# Side-chain edits in a minibinder against a MaoC-like domain protein

Target, a MaoC-like domain-containing protein from Alphaproteobacteria: MGKDLFLDDLVVGQTWHGGPIEMREADIIRFAQEFDPQPMHVDKAEAASGRFGGIIASGWHVAAALMRDFVDKAPFGQTPLLGLKVDDLQWRKAVRPGDVLSVTREIVEIAPSRSKPDRGTISMRITAANQDGDVVMSFLNLIQLPKRRPVPAPIAEAAAAHPPSGS

Starting binder, 63 residues: GLTPDQERRLQAVVARLRKVERVALERNPGMSDEDRARLFADHDQFLAKKRRRILREDDDAAR

The site is a surface of strands and adjoining loops. Binder helix 1 lies against target Gly98, Val100 and the loop from Gln131 to Gly133, while helix 2 runs past target His17, Pro20, Glu22 and Arg24 and also touches Lys73. All structures and binding outcomes here are computational predictions, untested by experiment. Each candidate carries one edit to the baseline, the best binder up to that point.

## The target's Gln131 loop and the edges of the site

Variant R27K has a predicted target affinity similar to that of the baseline, which stays in place. Binder Arg27, on helix 1, hydrogen-bonds to the backbone of target Gly133, and lysine makes the same bond. Either long, basic side chain can evidently supply the donor.

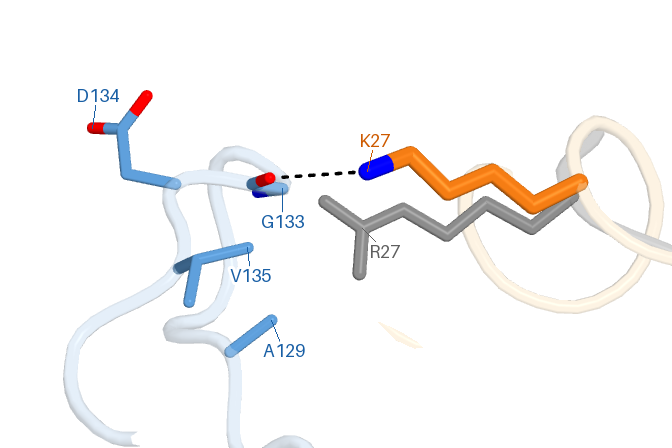
R27K near target Gly133 and Val135, with the old side chain gray, the new one orange and target residues blue. Here and below, any dashes link polar atoms that lie close in one sampled model; the description keeps to bonds found in a majority of the models.

With K19E, affinity for the target is predicted to fall sharply, and the edit is dropped. Binder Lys19, on helix 1, rests against target Gln131 and forms a salt bridge with Asp132. The glutamate candidate has no reliable docked arrangement. A plausible cause is the charge reversal, which turns attraction to Asp132 into repulsion.

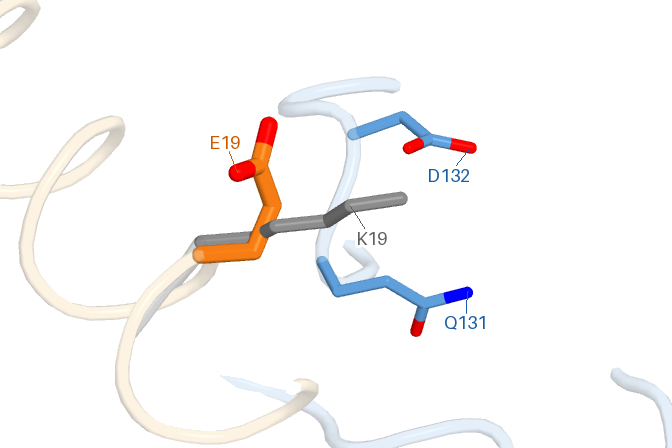
K19E beside target Gln131 and Asp132.

The L39S binder is likely looser than the baseline in the prediction, and leucine stays. Binder Leu39, on helix 2, lies against target His17, whereas the serine candidate cannot be placed with confidence. Serine is short, polar and less favorable in a helix, so both the contact and the local structure may suffer.

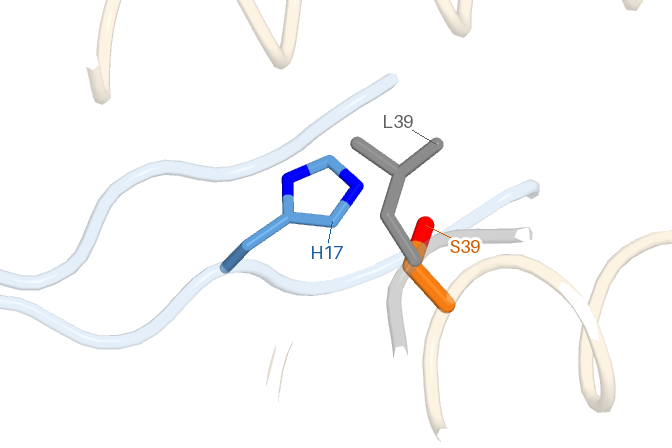
L39S beside target His17.

R53K is predicted to be an affinity-reducing change and is not kept. Binder Arg53, on helix 2, lies against target Arg24 despite their like charges, as the flat ends of two arginines can. Lysine keeps the positive charge nearby but loses the close contact, so it may incur repulsion without compensation. A new hydrogen bond from binder Asn28 to target Thr104 does not offset the change.

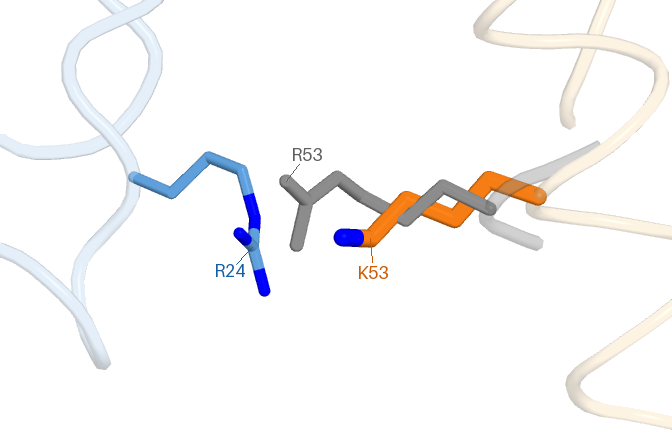
R53K beside target Arg24.

Variant R16F has lower predicted affinity than the baseline and is set aside. Binder Arg16, on helix 1, hydrogen-bonds to the backbone of target Gly98 and touches Val100 and Gln131. Phenylalanine cannot make that bond and instead meets target Val100, Leu101, Ser102, Asn130 and Gln131 in a shifted pose. Binder Val13 and Phe46 reach target Val100 and binder Arg53 pairs with target Glu22, but binder Lys19 loses its partners and Val20 leaves target Val100. The arginine may help hold the helix in register.

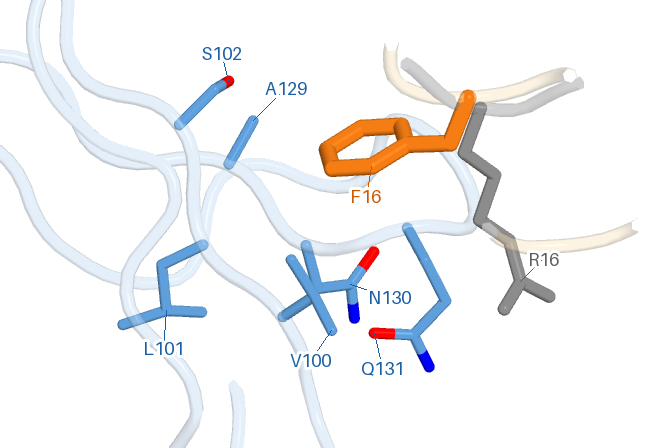
R16F with target Val100, Ser102 and Gln131, the old binder laid onto the new pose.

## Around target Pro20, Arg24 and Val100

With F46Q, predicted affinity decreases steeply, and phenylalanine is retained. Binder Phe46, on helix 2, covers target Pro20 and Glu22; with glutamine, no dependable pose emerges. Aromatic faces sit well against proline rings, and a flexible amide is probably a poor substitute.

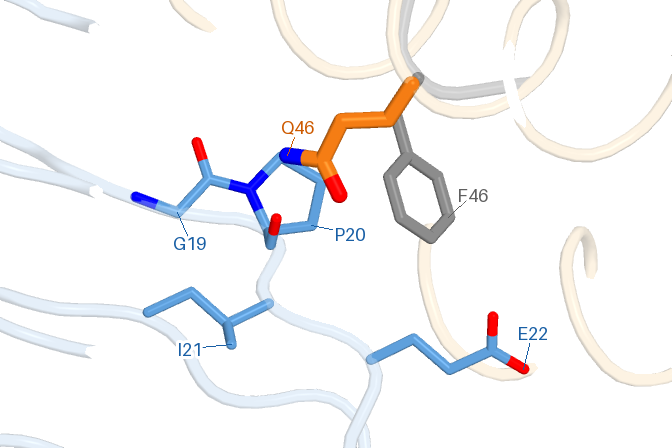
F46Q near target Pro20 and Glu22, the variant laid onto the earlier design's pose.

The D42S binder is expected to be looser than the baseline and is discarded. Binder Asp42, on helix 2, touches target Lys73. Serine gives up that contact and only grazes target Gly19 and Pro20, while binder Val20 loses its contact with target Val100. An acid may suit the neighboring lysine, although the starting pair forms no salt bridge.

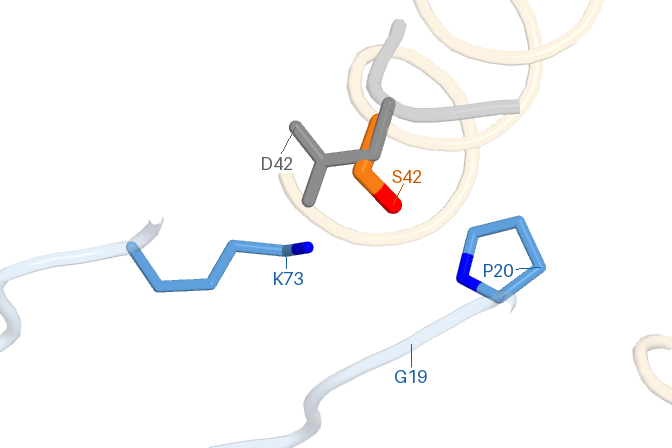
D42S with target Gly19, Pro20 and Lys73.

F46H is an affinity-reducing change in the prediction, so it is not adopted. Histidine preserves the contacts of binder Phe46 with target Pro20 and Glu22, and binder Asn28 gains a hydrogen bond to target Thr104. The contacts alone do not explain the decline. It is milder than with glutamine, however, suggesting that a ring helps and a larger, nonpolar ring helps more.

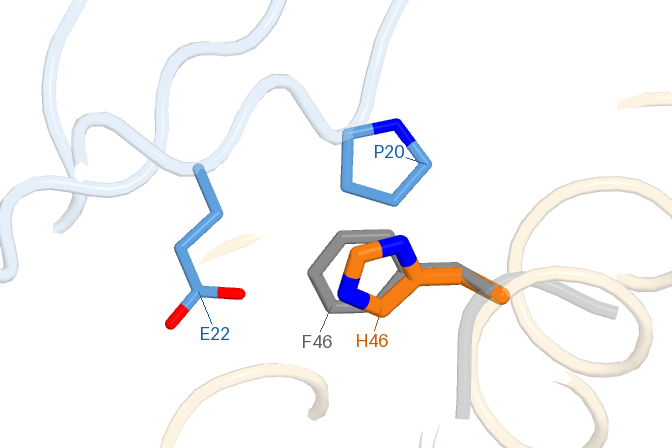
F46H beside target Pro20 and Glu22.

Variant R53G is similar to the baseline in predicted affinity, and arginine remains. Glycine removes both the contact with target Arg24 and the like charge at this position, although binder Lys50 now sits near Arg24. Taken with R53K, this suggests that the contact and repulsion of binder Arg53 roughly cancel, while lysine retains only the cost.

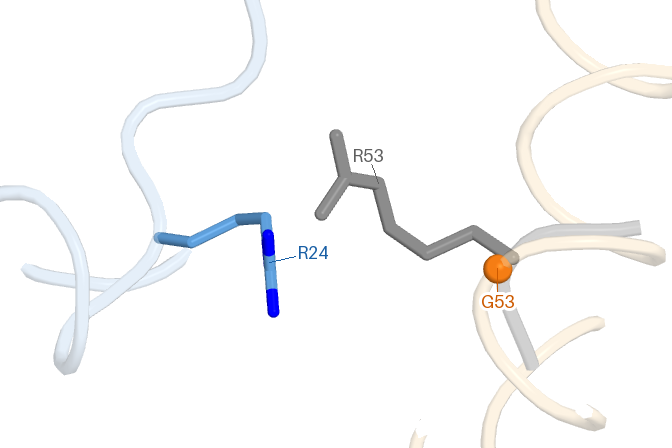
R53G beside target Arg24.

With V20R, affinity is expected to drop greatly, and the edit is rejected. Binder Val20, on helix 1, nestles against target Val100 and Gln131. The arginine candidate yields no trustworthy complex, probably because a long, charged side chain cannot fit where the helix comes so close to the target.

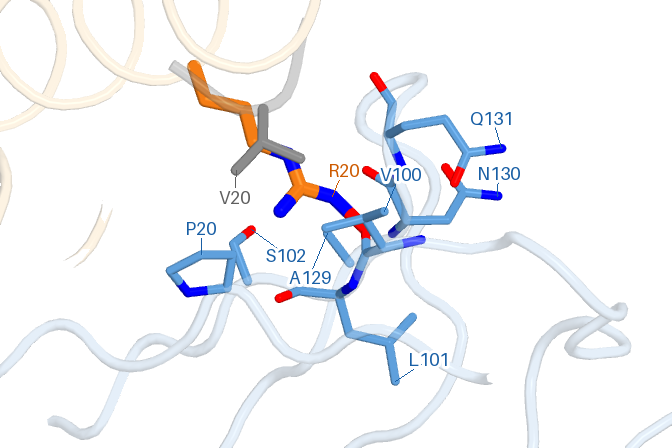
V20R with target Val100, Ser102 and Gln131.

## Around target His17

The A24H binder is predicted to be much tighter than the baseline and replaces it. Binder Ala24, on helix 1, only brushes target His17, whereas histidine reaches His17, Ser102 and Thr104. Further contacts appear between binder Val20 and target Ser102 and between binder Asp35 and target Trp16, along with the hydrogen bond from binder Asn28 to target Thr104. The ring appears to fill a space over the strands that alanine leaves open.

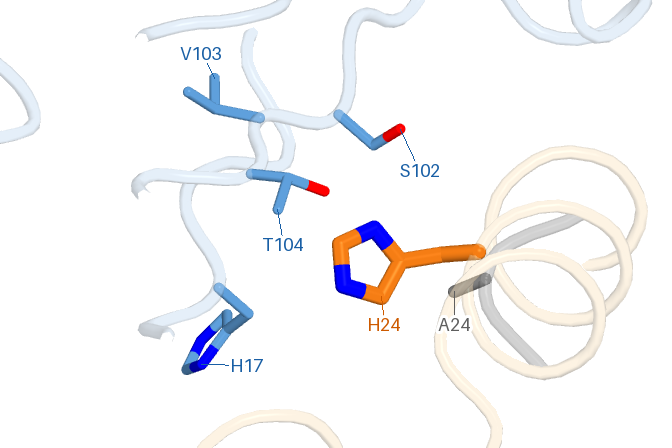
A24H with target His17, Ser102 and Thr104.

L39P is predicted to be a strongly affinity-reducing change and is not carried forward. Proline still touches target His17, as binder Leu39 does. Yet binder Val20 and His24 both lose target Ser102, and binder Val23 loses target Gly133, though binder Lys19 gains contact with target Asp132. Proline lacks the amide hydrogen needed for helical bonding, so it may distort helix 2 and disturb the seating of helix 1.

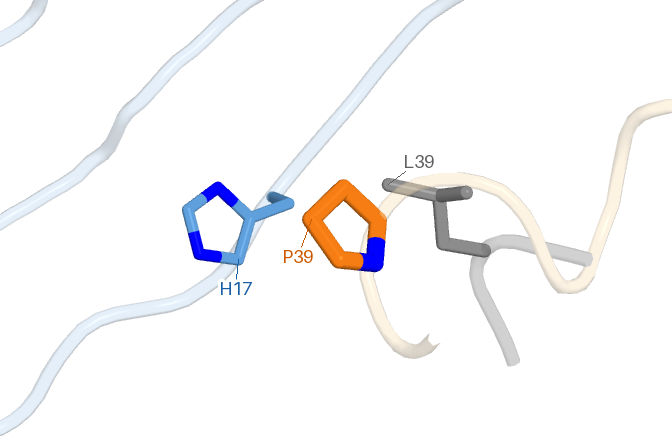
L39P beside target His17.

Variant H24Q has lower predicted affinity than the baseline, which keeps its histidine. Glutamine retains target Ser102 and adds a hydrogen bond to the backbone of target Gly18, but gives up His17 and Thr104. Binder Arg16, Lys19 and Val20 also lose contacts with target Gly98, Gln131 and Ser102, respectively. The ring's broad contact seems to be worth more than the new bond.

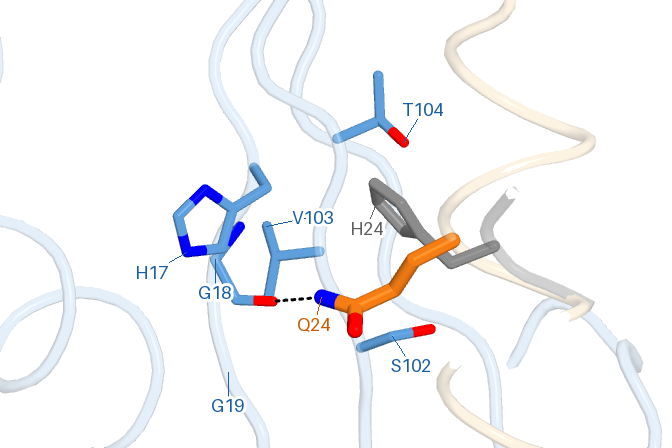
H24Q with target His17, Gly18, Ser102 and Thr104.

## The target's Val100 patch and the periphery

With L17V, affinity for the target is predicted to increase, and this candidate becomes the baseline. Binder Leu17, on helix 1, touches target Pro20; valine touches both Pro20 and Val100. Binder Val20, Asn28 and Asp42 gain contacts with target Leu101, Thr104 and Lys73, respectively, while binder Arg27 loses its hydrogen bond to target Gly133. The shorter nonpolar side chain may let the helix settle closer to the strands.

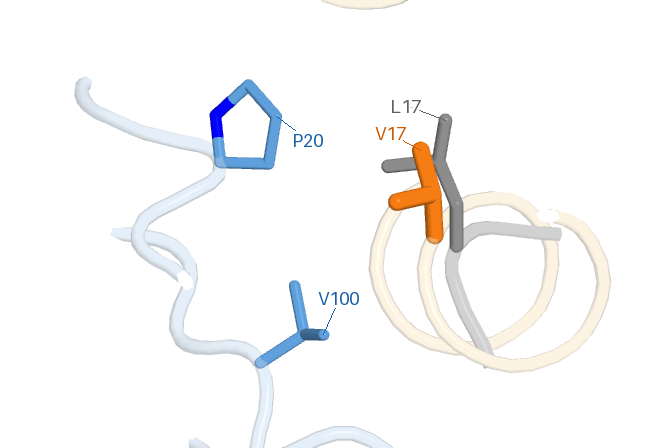
L17V with target Pro20 and Val100.

The K50L binder is likely on par with the baseline in predicted affinity, and lysine stays. Binder Lys50, on helix 2, forms a salt bridge with target Glu22, whereas leucine makes no lasting contact. Elsewhere, binder Val13 reaches target Glu22, binder Lys19 regains its bridge to target Asp132, and binder His24 hydrogen-bonds to target His17. Contacts with target Val100, Gly133 and Thr104 are lost in exchange. The Glu22 bridge seems dispensable, or is compensated by these adjustments.

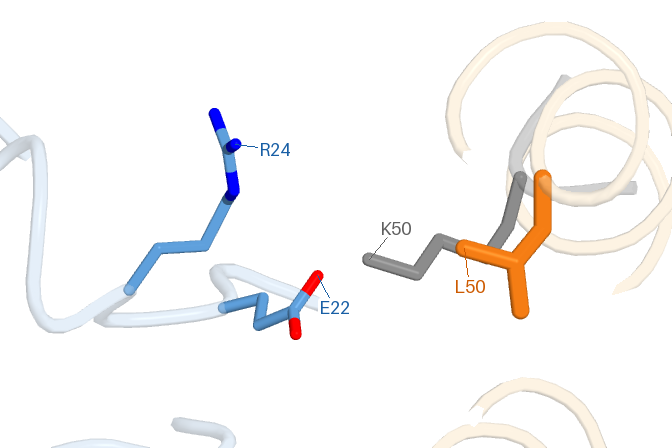
K50L near target Glu22 and Arg24.

V20A is predicted to be an affinity-enhancing change and joins the baseline. Binder Val20 by now touches target Val100, Leu101, Ser102 and Gln131, and alanine keeps only Val100 and Gln131. The bridge from binder Lys19 to target Asp132 returns, binder His24 hydrogen-bonds to target His17, and binder Asn28 also meets His17. Binder Arg16, Val23 and His24 lose target Val100, Gly133 and Thr104, respectively. Similar adjustments accompany K50L without benefit, so they are an incomplete explanation. Alanine may relieve crowding, consistent with V20R, and it also favors helices.

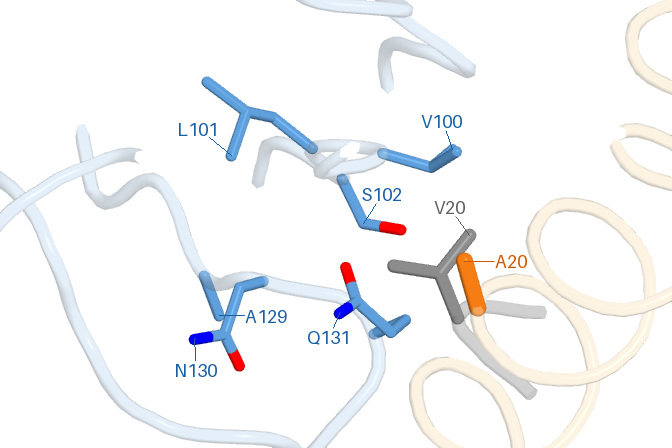
V20A with target Val100, Leu101, Ser102 and Gln131.

Variant R27T has predicted affinity similar to the baseline and is not taken up. Binder Arg27 now only skims target Thr127, Ala129, Gly133 and Val135, and threonine makes no persistent contact. With the backbone hydrogen bond already gone, there is apparently little to lose.

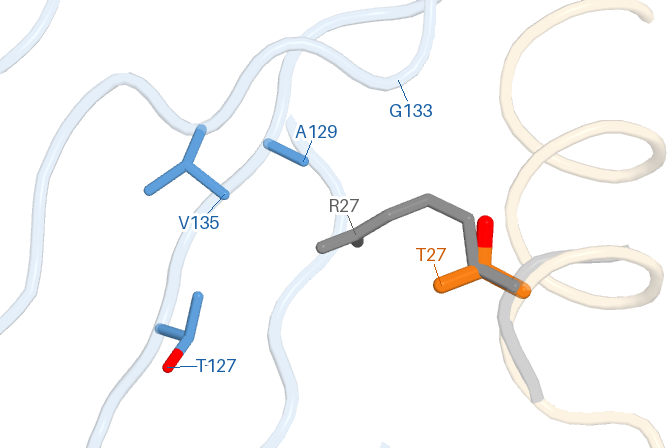
R27T near target Thr127, Ala129, Gly133 and Val135.

With V17W, predicted affinity decreases greatly, and valine is kept. Binder Val17 touches target Pro20 and Val100, but tryptophan reaches only Pro20. Its bulky indole may hold the helix away from the strands, in keeping with the preference for valine over leucine.

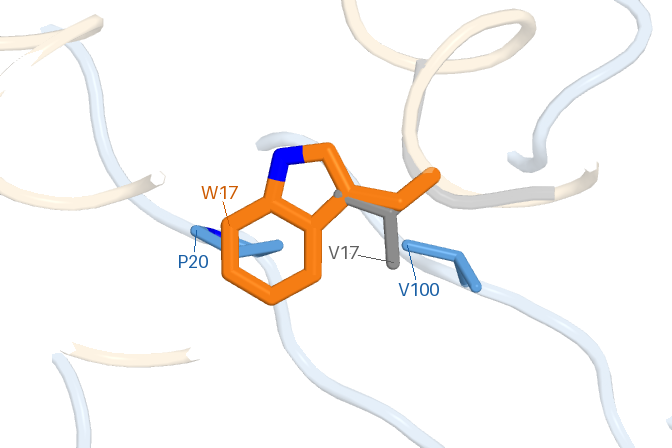
V17W with target Pro20 and Val100.

The E34A binder is expected to bind about as tightly as the baseline, which is unchanged. Neither glutamate nor alanine at this helix 2 position maintains contact with the target, so removing the charge presumably matters little to the interface.

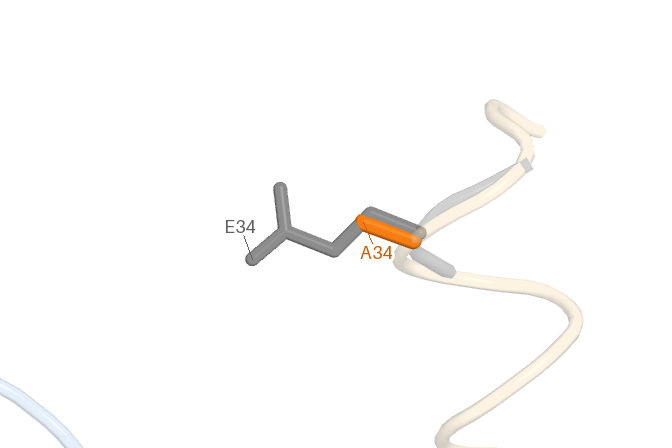
Close-up of E34A, with no target residue near enough to be drawn.

## What the target asks of a binder

The best design overall combines A24H, L17V and V20A. It has a confidently modelled interface and far better predicted binding than the starting binder.

Final binder: GLTPDQERRLQAVVARVRKAERVHLERNPGMSDEDRARLFADHDQFLAKKRRRILREDDDAAR

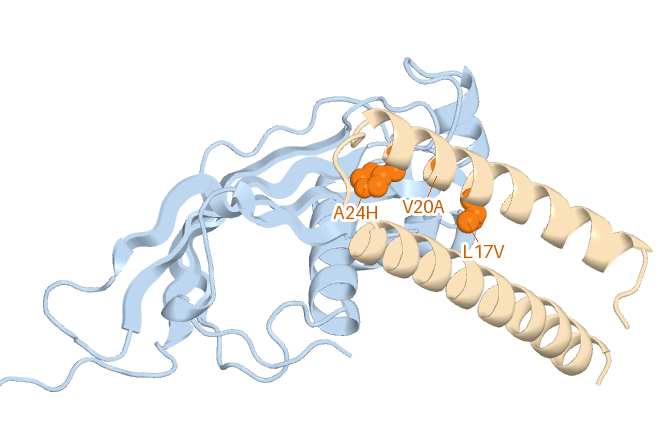
The whole final complex, with the target pale blue, the binder pale orange and side chains that differ from the start as orange spheres.

The predictions favor small nonpolar side chains where helix 1 meets the target closely: valine at binder position 17, against target Pro20 and Val100, and alanine at 20, against target Val100 and Gln131. At binder position 24 they favor histidine, which lies against target Ser102 and His17 and hydrogen-bonds to the latter. Binder Asn28, Met31 and Asp35 also gather around target His17 in the final model.

On helix 2, the predictions prefer phenylalanine at 46 over target Pro20, leucine at 39 and aspartate at 42 beside target Lys73. On helix 1, they support keeping Arg16 for the target Gly98 backbone and Lys19 for target Asp132. Binder positions 27, 34 and 50 tolerate the substitutions tried, and 53 accepts glycine but not lysine.

The largest predicted losses mark what to avoid: bulky side chains at binder positions 17 and 20, an acid facing target Asp132, proline within helix 2, and a flexible polar side chain in place of the ring over target Pro20.